User: The target is the DUF2314 domain-containing protein from Aquimarina sp. TRL1.

Target sequence: MKKILILISVLTLSCNQSKKSKVERENEPDVYNLQETDMEMNNAITKANETFNLFKETFQNDSVNKYYFSIKQKYDTPDGGNEHLWVGQIILNQSDYYGIIGNEPISTLKVKLGDTVRIDKKQISDWMIVDNSNGKVKGGYTIRVLRNRMSETERNQFDQNNGLIFEK

Starting minibinder: MDELYREFSRLDKDSILALARRVMREYLENKDKSARERRRMMALFQNFFRAAYRAKPPLTKEERKEFIRLYSEMFPLWGIRF

The predicted pose of the binder on its target:
Amino acid sequence: MKKILILISVLTLSCNQSKKSKVERENEPDVYNLQETDMEMNNAITKANETFNLFKETFQNDSVNKYYFSIKQKYDTPDGGNEHLWVGQIILNQSDYYGIIGNEPISTLKVKLGDTVRIDKKQISDWMIVDNSNGKVKGGYTIRVLRNRMSETERNQFDQNNGLIFEK
Amino acid sequence: MDELYREFSRLDKDSILALARRVMREYLENKDKSARERRRMMALFQNFFRAAYRAKPPLTKEERKEFIRLYSEMFPLWGIRF
């Protein structure tokens, strides 16, 4: 009886630790583990791609740095999955967007925090524009999905700490 | 300070870094940062990076990483893994 109980406990602990919905790290943004069948998130990624012209128009017209710009980009992982990382400090050079990887990857071997990368339009999964004067957010479709999944307490804490306005 | 930051593109690499480091120190030492002030500082660092893209020699990865974590304080830069 004791040997059987020990085996059952070990197996259940291993199963419970094999996959977490969120990876929390000291001094790094959280990473959310999602299913490929997550329709709400897939719809957000589609929306980001359908609306990317708004990002481009806003960027090209921002001669006085009224806005902060970020793009999320997909990278393949060794296990056949993918990891999506934010690229900040966006510039336009000879019709290509470039930026700096702003997340330390947990899975992909393609890039690391601080790398300069070219934006590949086929790999865009989100974009975000923040009005520096008032905190209003354009885009951020994948962020809005994750924010809406937070508890009311977590969401209120997040909104207070960031001063960002995600209307509609 | 806004006029000086508009002129980042005129500075050599070492001057760009010295100015950016001073601005970051002043930001970090201010305990009562409003969301508006934090956003203003991120906009100023955007100008720094625009100038730094053309710096000679280029910024090292460690020099870039020095400033990246400020953005995680301001923006929900969550990663996603499928």
């Amino acid at each position: 009886m004791k040997k059987i109980l020990i085996l059952i406990s070990v197996l259940t602990l291993s199963c419970n630790q094999s996959k977490k919905s969120k990876v929390e790290r000291e001094n790094e943004p959280d990473v959310y583990n999602l299913q490929e069948t997550d329709m709400e998130m897939n719809n957000a990624i589609t929306k980001a791609n359908e609306t990317f012209n708004l990002f481009k128009e806003t960027f090209q017209n921002d001669s006085v740095n009224k806005y902060y710009f970020s793009i999320k980009q997909k990278y393949d992982t060794p296990d056949g999955g993918n990891e999506h990382l934010w690229v900040g400090q966006i510039i336009l050079n000879q019709s290509d967007y470039y930026g700096i990887i702003g997340n330390e990857p947990i899975s992909t071997l393609k890039v690391k925090l601080g790398d300069t990368v070219r934006i590949d339009k086929k790999q865009i999964s989100d974009w975000m524009i923040v009005d520096n004067s008032n905190g209003k957010v354009k885009g951020g479709y994948t962020i809005r999905v994750l924010r809406n999944r937070m508890s009311e307490t977590e969401r209120n804490q997040f909104d207070q700490n960031n001063g960002l306005i995600f209307e509609k | 300070m806004d006029e000086l930051y508009r002129e980042f593109s005129r500075l050599d690499k070492d001057s760009i870094l010295a100015l950016a480091r001073r601005v970051m120190r002043e930001y970090l030492e201010n305990k009562d940062k409003s969301a508006r002030e934090r956003r203003r500082m991120m906009a100023l660092f955007q100008n720094f990076f625009r100038a730094a893209y053309r710096a000679k020699p280029p910024l090292t990865k460690e020099e870039r990483k020095e400033f990246i974590r400020l953005y995680s304080e301001m923006f929900p830069l969550w990663g996603i893994r499928f």

Advisor: All structures and effects here are computed, with outcomes judged by scoring a predicted interface rather than by measurement.

User: What does I68V/F75L/I80M do to the binder?

Advisor: Predicted binding is reduced. The smaller V68 loses target I100 and G102, and L75 loses target V130 and L164. The pose shifts, moving M80 from its strand pairing with target H84 over to I143 and F158. The starting sequence remains the working design.

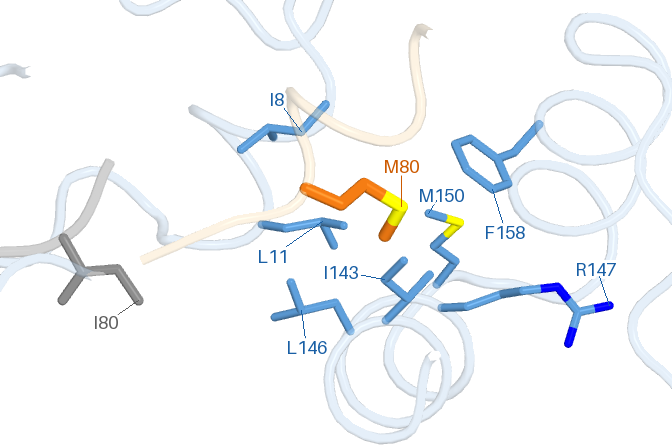
I80M near target I143, L146 and F158, with the old binder overlaid; close-ups show old side chains gray, new ones orange and target residues blue. These views use one predicted model apiece and draw its polar contacts as dashes; only those that persist from model to model count as bonds in the text.

User: And R36Y/F75N/R81K?

Advisor: Predicted affinity falls sharply. R81, on the binder's strand, pairs with the target backbone at Y32 and L34 and hydrogen-bonds to N33 and S107; K81 keeps none of this as the pose shifts. Polar N75 gives up a hydrophobic patch, while position 36 stays peripheral.

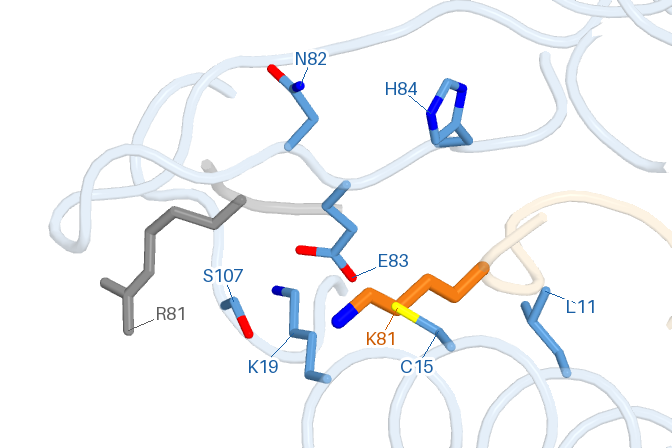
R81K near target E83, H84 and S107, with the old binder overlaid.

User: How does F49Y/K61A/R69Y fare?

Advisor: It is inferior by the score. Y49 packs against target Q89 and I100 just as phenylalanine does. The other swaps remove helix 4's salt bridges to target D115 and E28, which seems the likelier cost.

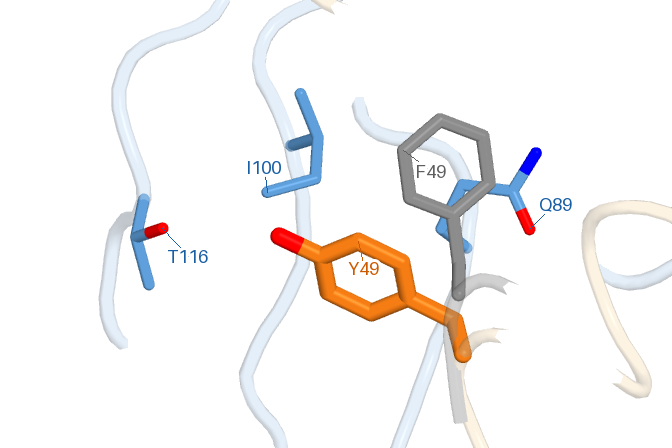
F49Y beside target Q89, I100 and T116.

User: What about R38E/P76D/F82I?

Advisor: Predicted binding is greatly reduced, and the mutant has no reliable placement. In the working design, R38 hydrogen-bonds to the backbone of target N161, P76 sits against I143, F158 and L164, and F82 covers L34 and I45. Aspartate may suit that oily site at 76 poorly, but no swap is isolated.

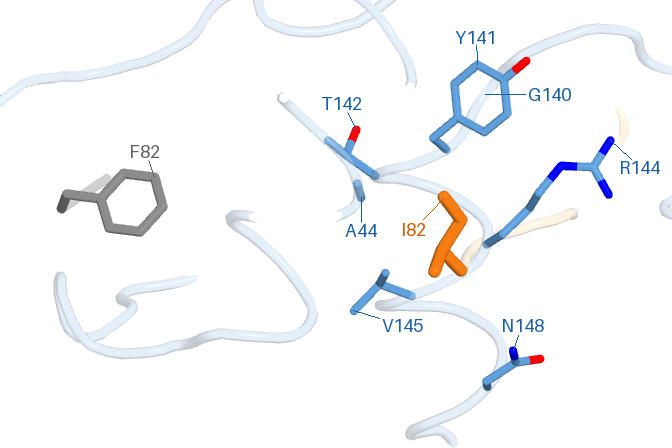
F82I near target Y141, T142 and V145, with the mutant laid onto the earlier pose.

User: What happens with M42R/K65R/P76G?

Advisor: Predicted affinity rises, and this becomes the working design. Where M42 makes no lasting contact, R42 lies against target Y68 and hydrogen-bonds to the backbone of N162 and G163. R65 keeps lysine's packing on target L113, adding a bond to its backbone and a salt bridge to E104. G76 trades proline's packing for a backbone hydrogen bond to target N162. Arginine's reach and multiple donors plausibly help, though the credit is shared.

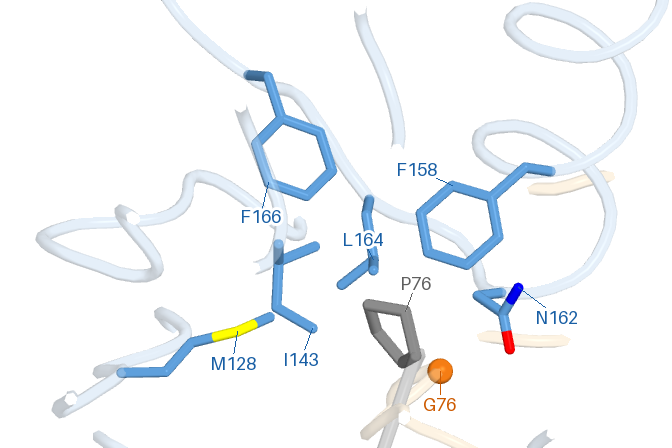
P76G beside target F158, N162 and L164.

User: What does Y27N/K31R/Q46L do from there?

Advisor: By the score, it is far inferior. L46 still touches target Y68 but cannot make glutamine's hydrogen bond to Q89. The binder's N27 gains a bond to the backbone of target N161, while its R38 loses one. Position 31 stays marginal.

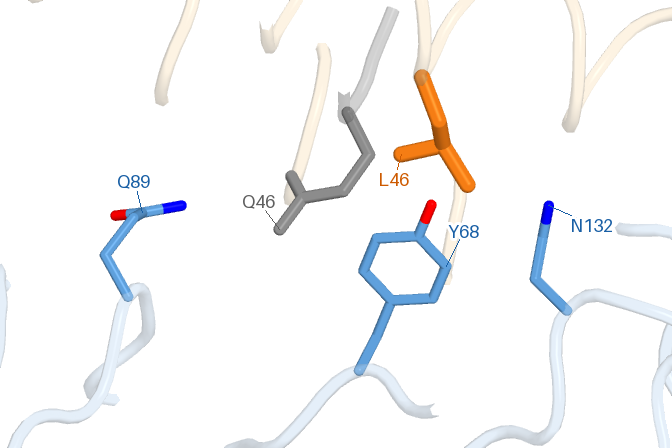
Q46L beside target Y68 and Q89.

User: And M1Q/R54L/L77F?

Advisor: Predicted affinity drops steeply. Positions 1 and 54 give up only glancing contacts, and F77 retains leucine's contacts with target W86, M128 and N103. Binder R42, R50 and K61 lose polar links, but the swapped residues' own contacts do not explain the drop.

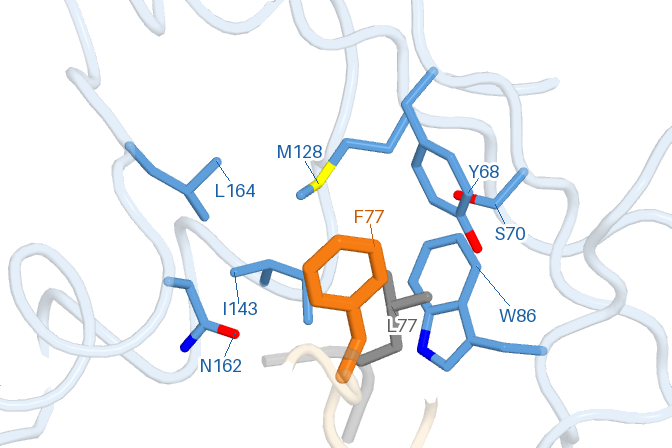
L77F beside target W86, M128 and I143.

User: How about R65F/R69Y/L77V?

Advisor: Predicted binding is much reduced. In the working design, R65 and R69 both form salt bridges to target E104, and R69 also reaches E28. Uncharged rings cannot replace those, a likely reason for the fall. V77 keeps its loop contacts and adds target I143.

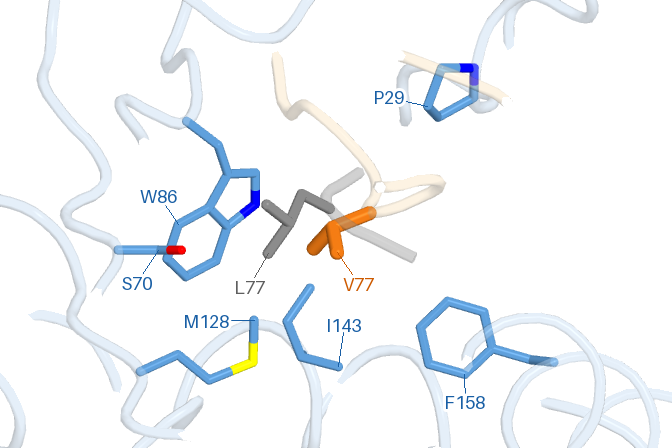
L77V beside target W86, M128 and I143.

User: What comes of Y53F/R65M/R69K?

Advisor: This mutant is far inferior by the score. F53 moves from target I100 to I91. M65 packs against target L113 without arginine's polar bonds, and K69, although positive, forms neither salt bridge. Charge alone may therefore be insufficient at 69.

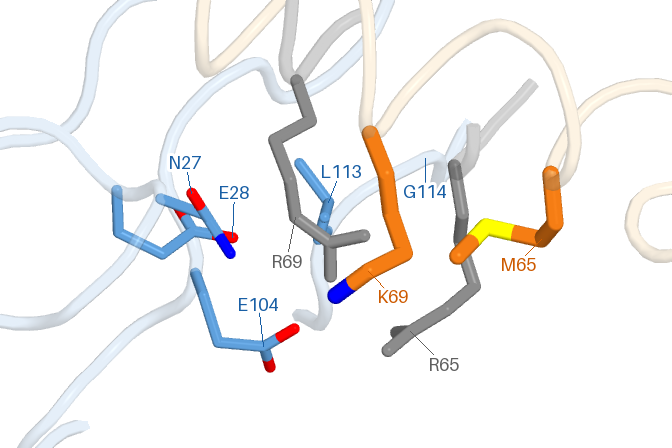
R65M and R69K near target E28, E104 and L113.

User: And Y5H/R38Y/L77M?

Advisor: There is a large fall in predicted affinity. Y38 exchanges arginine's hold on target N161 for N162 and G163, M77 adds target F158, and position 5 stays clear of the interface. Binder I68 and R69 lose some packing, though the cause is uncertain.

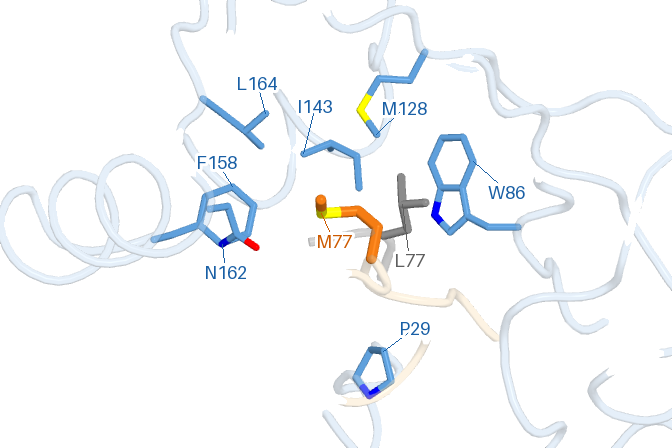
L77M beside target W86, M128 and F158.

User: What about Y27W/R42E/R81M?

Advisor: Predicted binding is severely reduced, with no dependable pose. E42 cannot donate arginine's hydrogen bonds to the target backbone at N162 and G163, and methionine lacks R81's polar tip for target N33 and S107. Either could matter, as could extra bulk at 27, beside target N161.

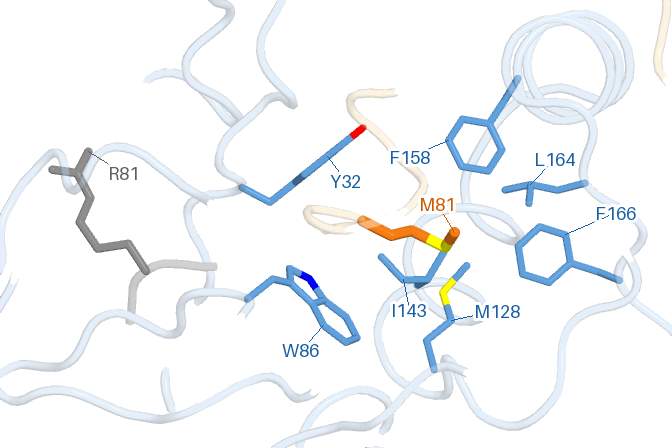
R81M near target Y32, W86 and F158, with the mutant laid onto the earlier pose.

User: How does S34G/A35Y/K61P do?

Advisor: Predicted affinity falls a long way. G34 loses a faint contact with target Q160, and Y35 packs against G163 instead of Q160. P61 removes the salt bridge to target D115 and might also disturb helix 4, where I68 loses packing.

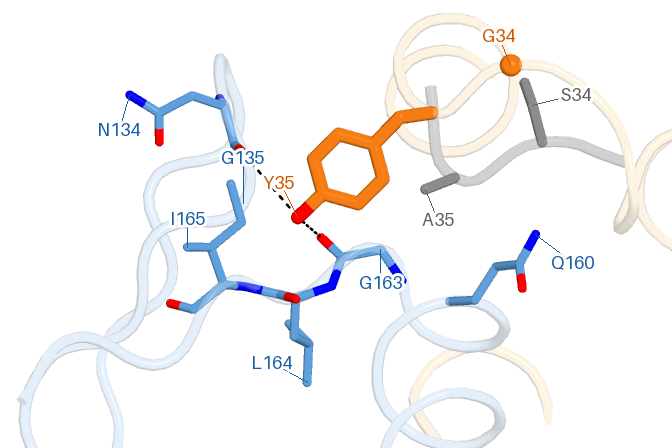
S34G and A35Y near target Q160, G163 and L164.

User: And A43L/S72V/E73A?

Advisor: The score puts it far below the working design. L43 gains target N132, but V72 lacks the hydroxyl that lets serine bond to the backbone of target G102, and A73 only grazes target N27. Added hydrophobic contact apparently fails to repay these losses.

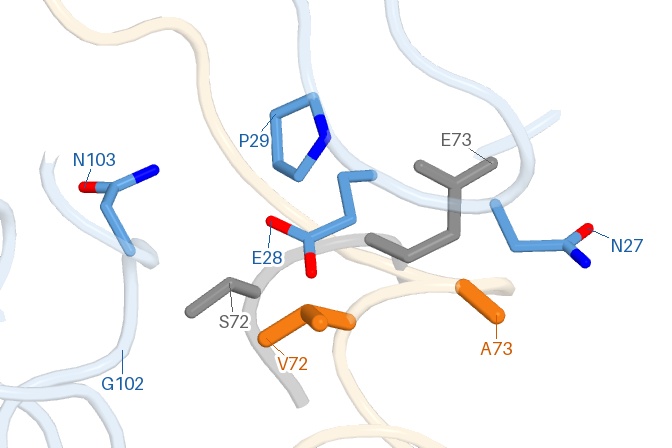
S72V and E73A beside target N27, P29 and G102.

User: What does Y53L/I80M/F82N do?

Advisor: Predicted binding is improved, making this the working design. L53 packs against target Q89 instead of I100. M80 keeps the strand pairing and its contacts with target L34 and M41, trading T142 for packing on H84. The binder's N82 covers less surface than phenylalanine but adds hydrogen bonds to the target's N82 and H84, which may suit this polar edge. I80M also appears in the shifted first mutant, so its effect may depend on its companions.

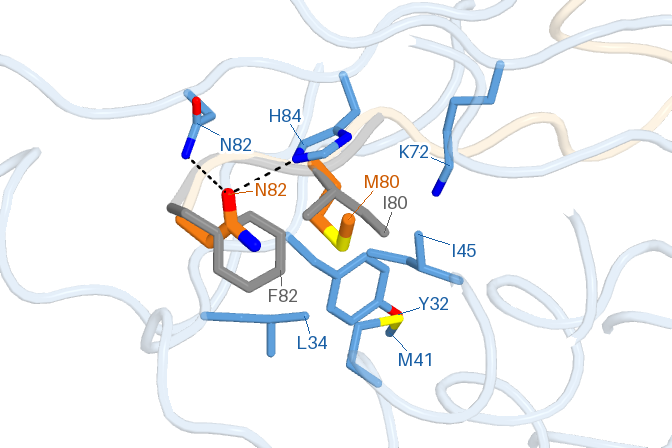
I80M and F82N beside target L34, M41, N82 and H84.

User: What about R64T/M74F/M80I?

Advisor: Predicted affinity falls. The shorter T64 touches target G114 but loses arginine's hydrogen bond to its backbone, and F74 stays marginal. I80 keeps methionine's contacts and adds target L146, so this is no clear evidence against isoleucine.

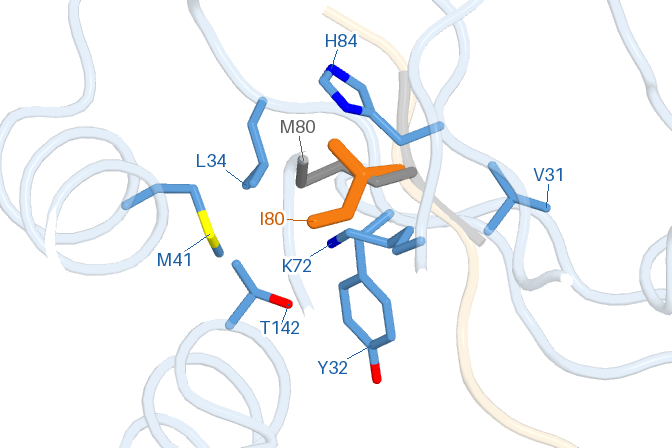
M80I beside target L34, M41 and H84.

User: How does R39M/L53V/Y71A fare?

Advisor: It is much inferior by the score. A71 loses tyrosine's hydrogen bonds to target S70 and the F69 backbone, along with packing on G88. V53 no longer reaches target Q89. M39 retains arginine's packing, so the shortened side chains seem likelier causes.

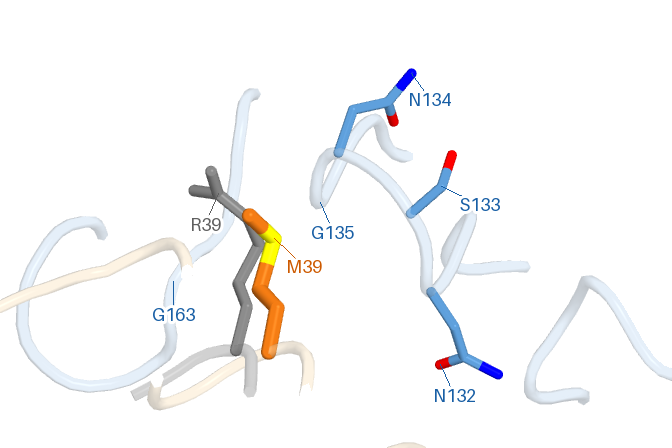
R39M beside target N134, G135 and G163.

User: And K33E/R65N/R69G?

Advisor: Predicted binding is heavily reduced. Binder N65 and G69 make no lasting contact, giving up target E28, E104 and L113, while position 33 merely brushes target Q160 either way. Again, losing both arginines accompanies a large fall.

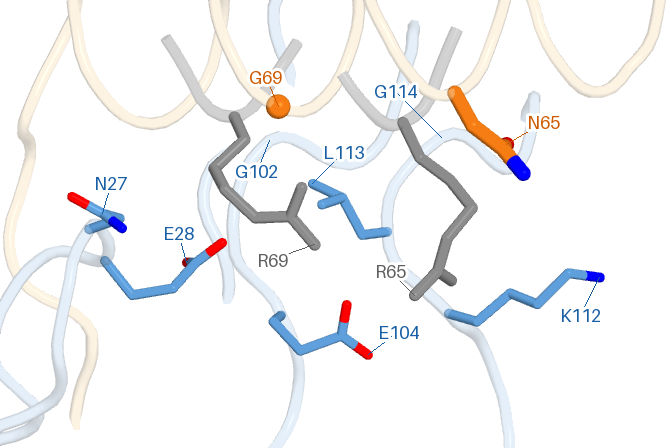
R65N and R69G near target E28, E104 and L113.

User: Which design is best overall, and what does this target want?

Advisor: The best carries M42R/Y53L/K65R/P76G/I80M/F82N. It is far superior to the start by the score, and its predicted interface is confident.

Final sequence: MDELYREFSRLDKDSILALARRVMREYLENKDKSARERRRMRALFQNFFRAALRAKPPLTKEERREFIRLYSEMFGLWGMRN

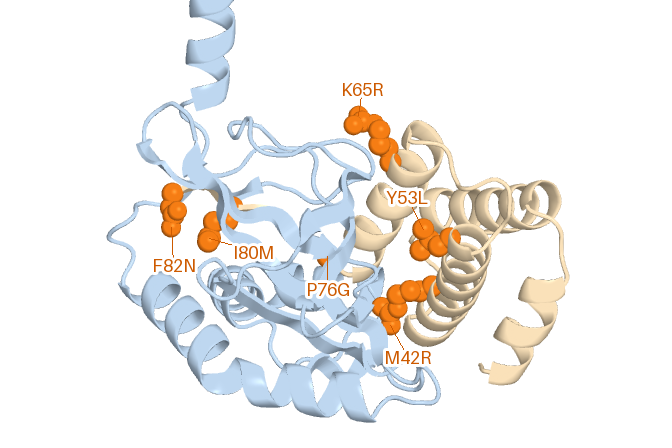
The final complex, with the target pale blue, the binder pale orange and side chains that differ from the start as orange spheres.

The predictions favor a binder strand at 79 to 82 that pairs with the target backbone at D30, Y32, L34, N82 and H84. It carries a hydrophobic side chain at 80, arginine at 81 and a hydrogen-bonding asparagine at 82. Just before it, G76 and L77 lead into W78, which is never swapped and nestles among target Y32, I143, L146, M150 and F158.

On helix 4, they favor R65 and R69 facing target E28 and E104, hydrogen-bond donors at R64, Y71 and S72, and hydrophobic bulk at I68 and F75. On helix 3, R38 and R42 bond to the target backbone from N161 to G163, while Q46, F49 and L53 gather around target Q89.

The changes to avoid appear to be acidic residues at 38, 42 or 76, replacing the arginines at 65, 69 or 81, and stripping hydrogen-bonding groups from 46, 71 or 72. Every mutant combines several swaps, so these preferences remain inferences.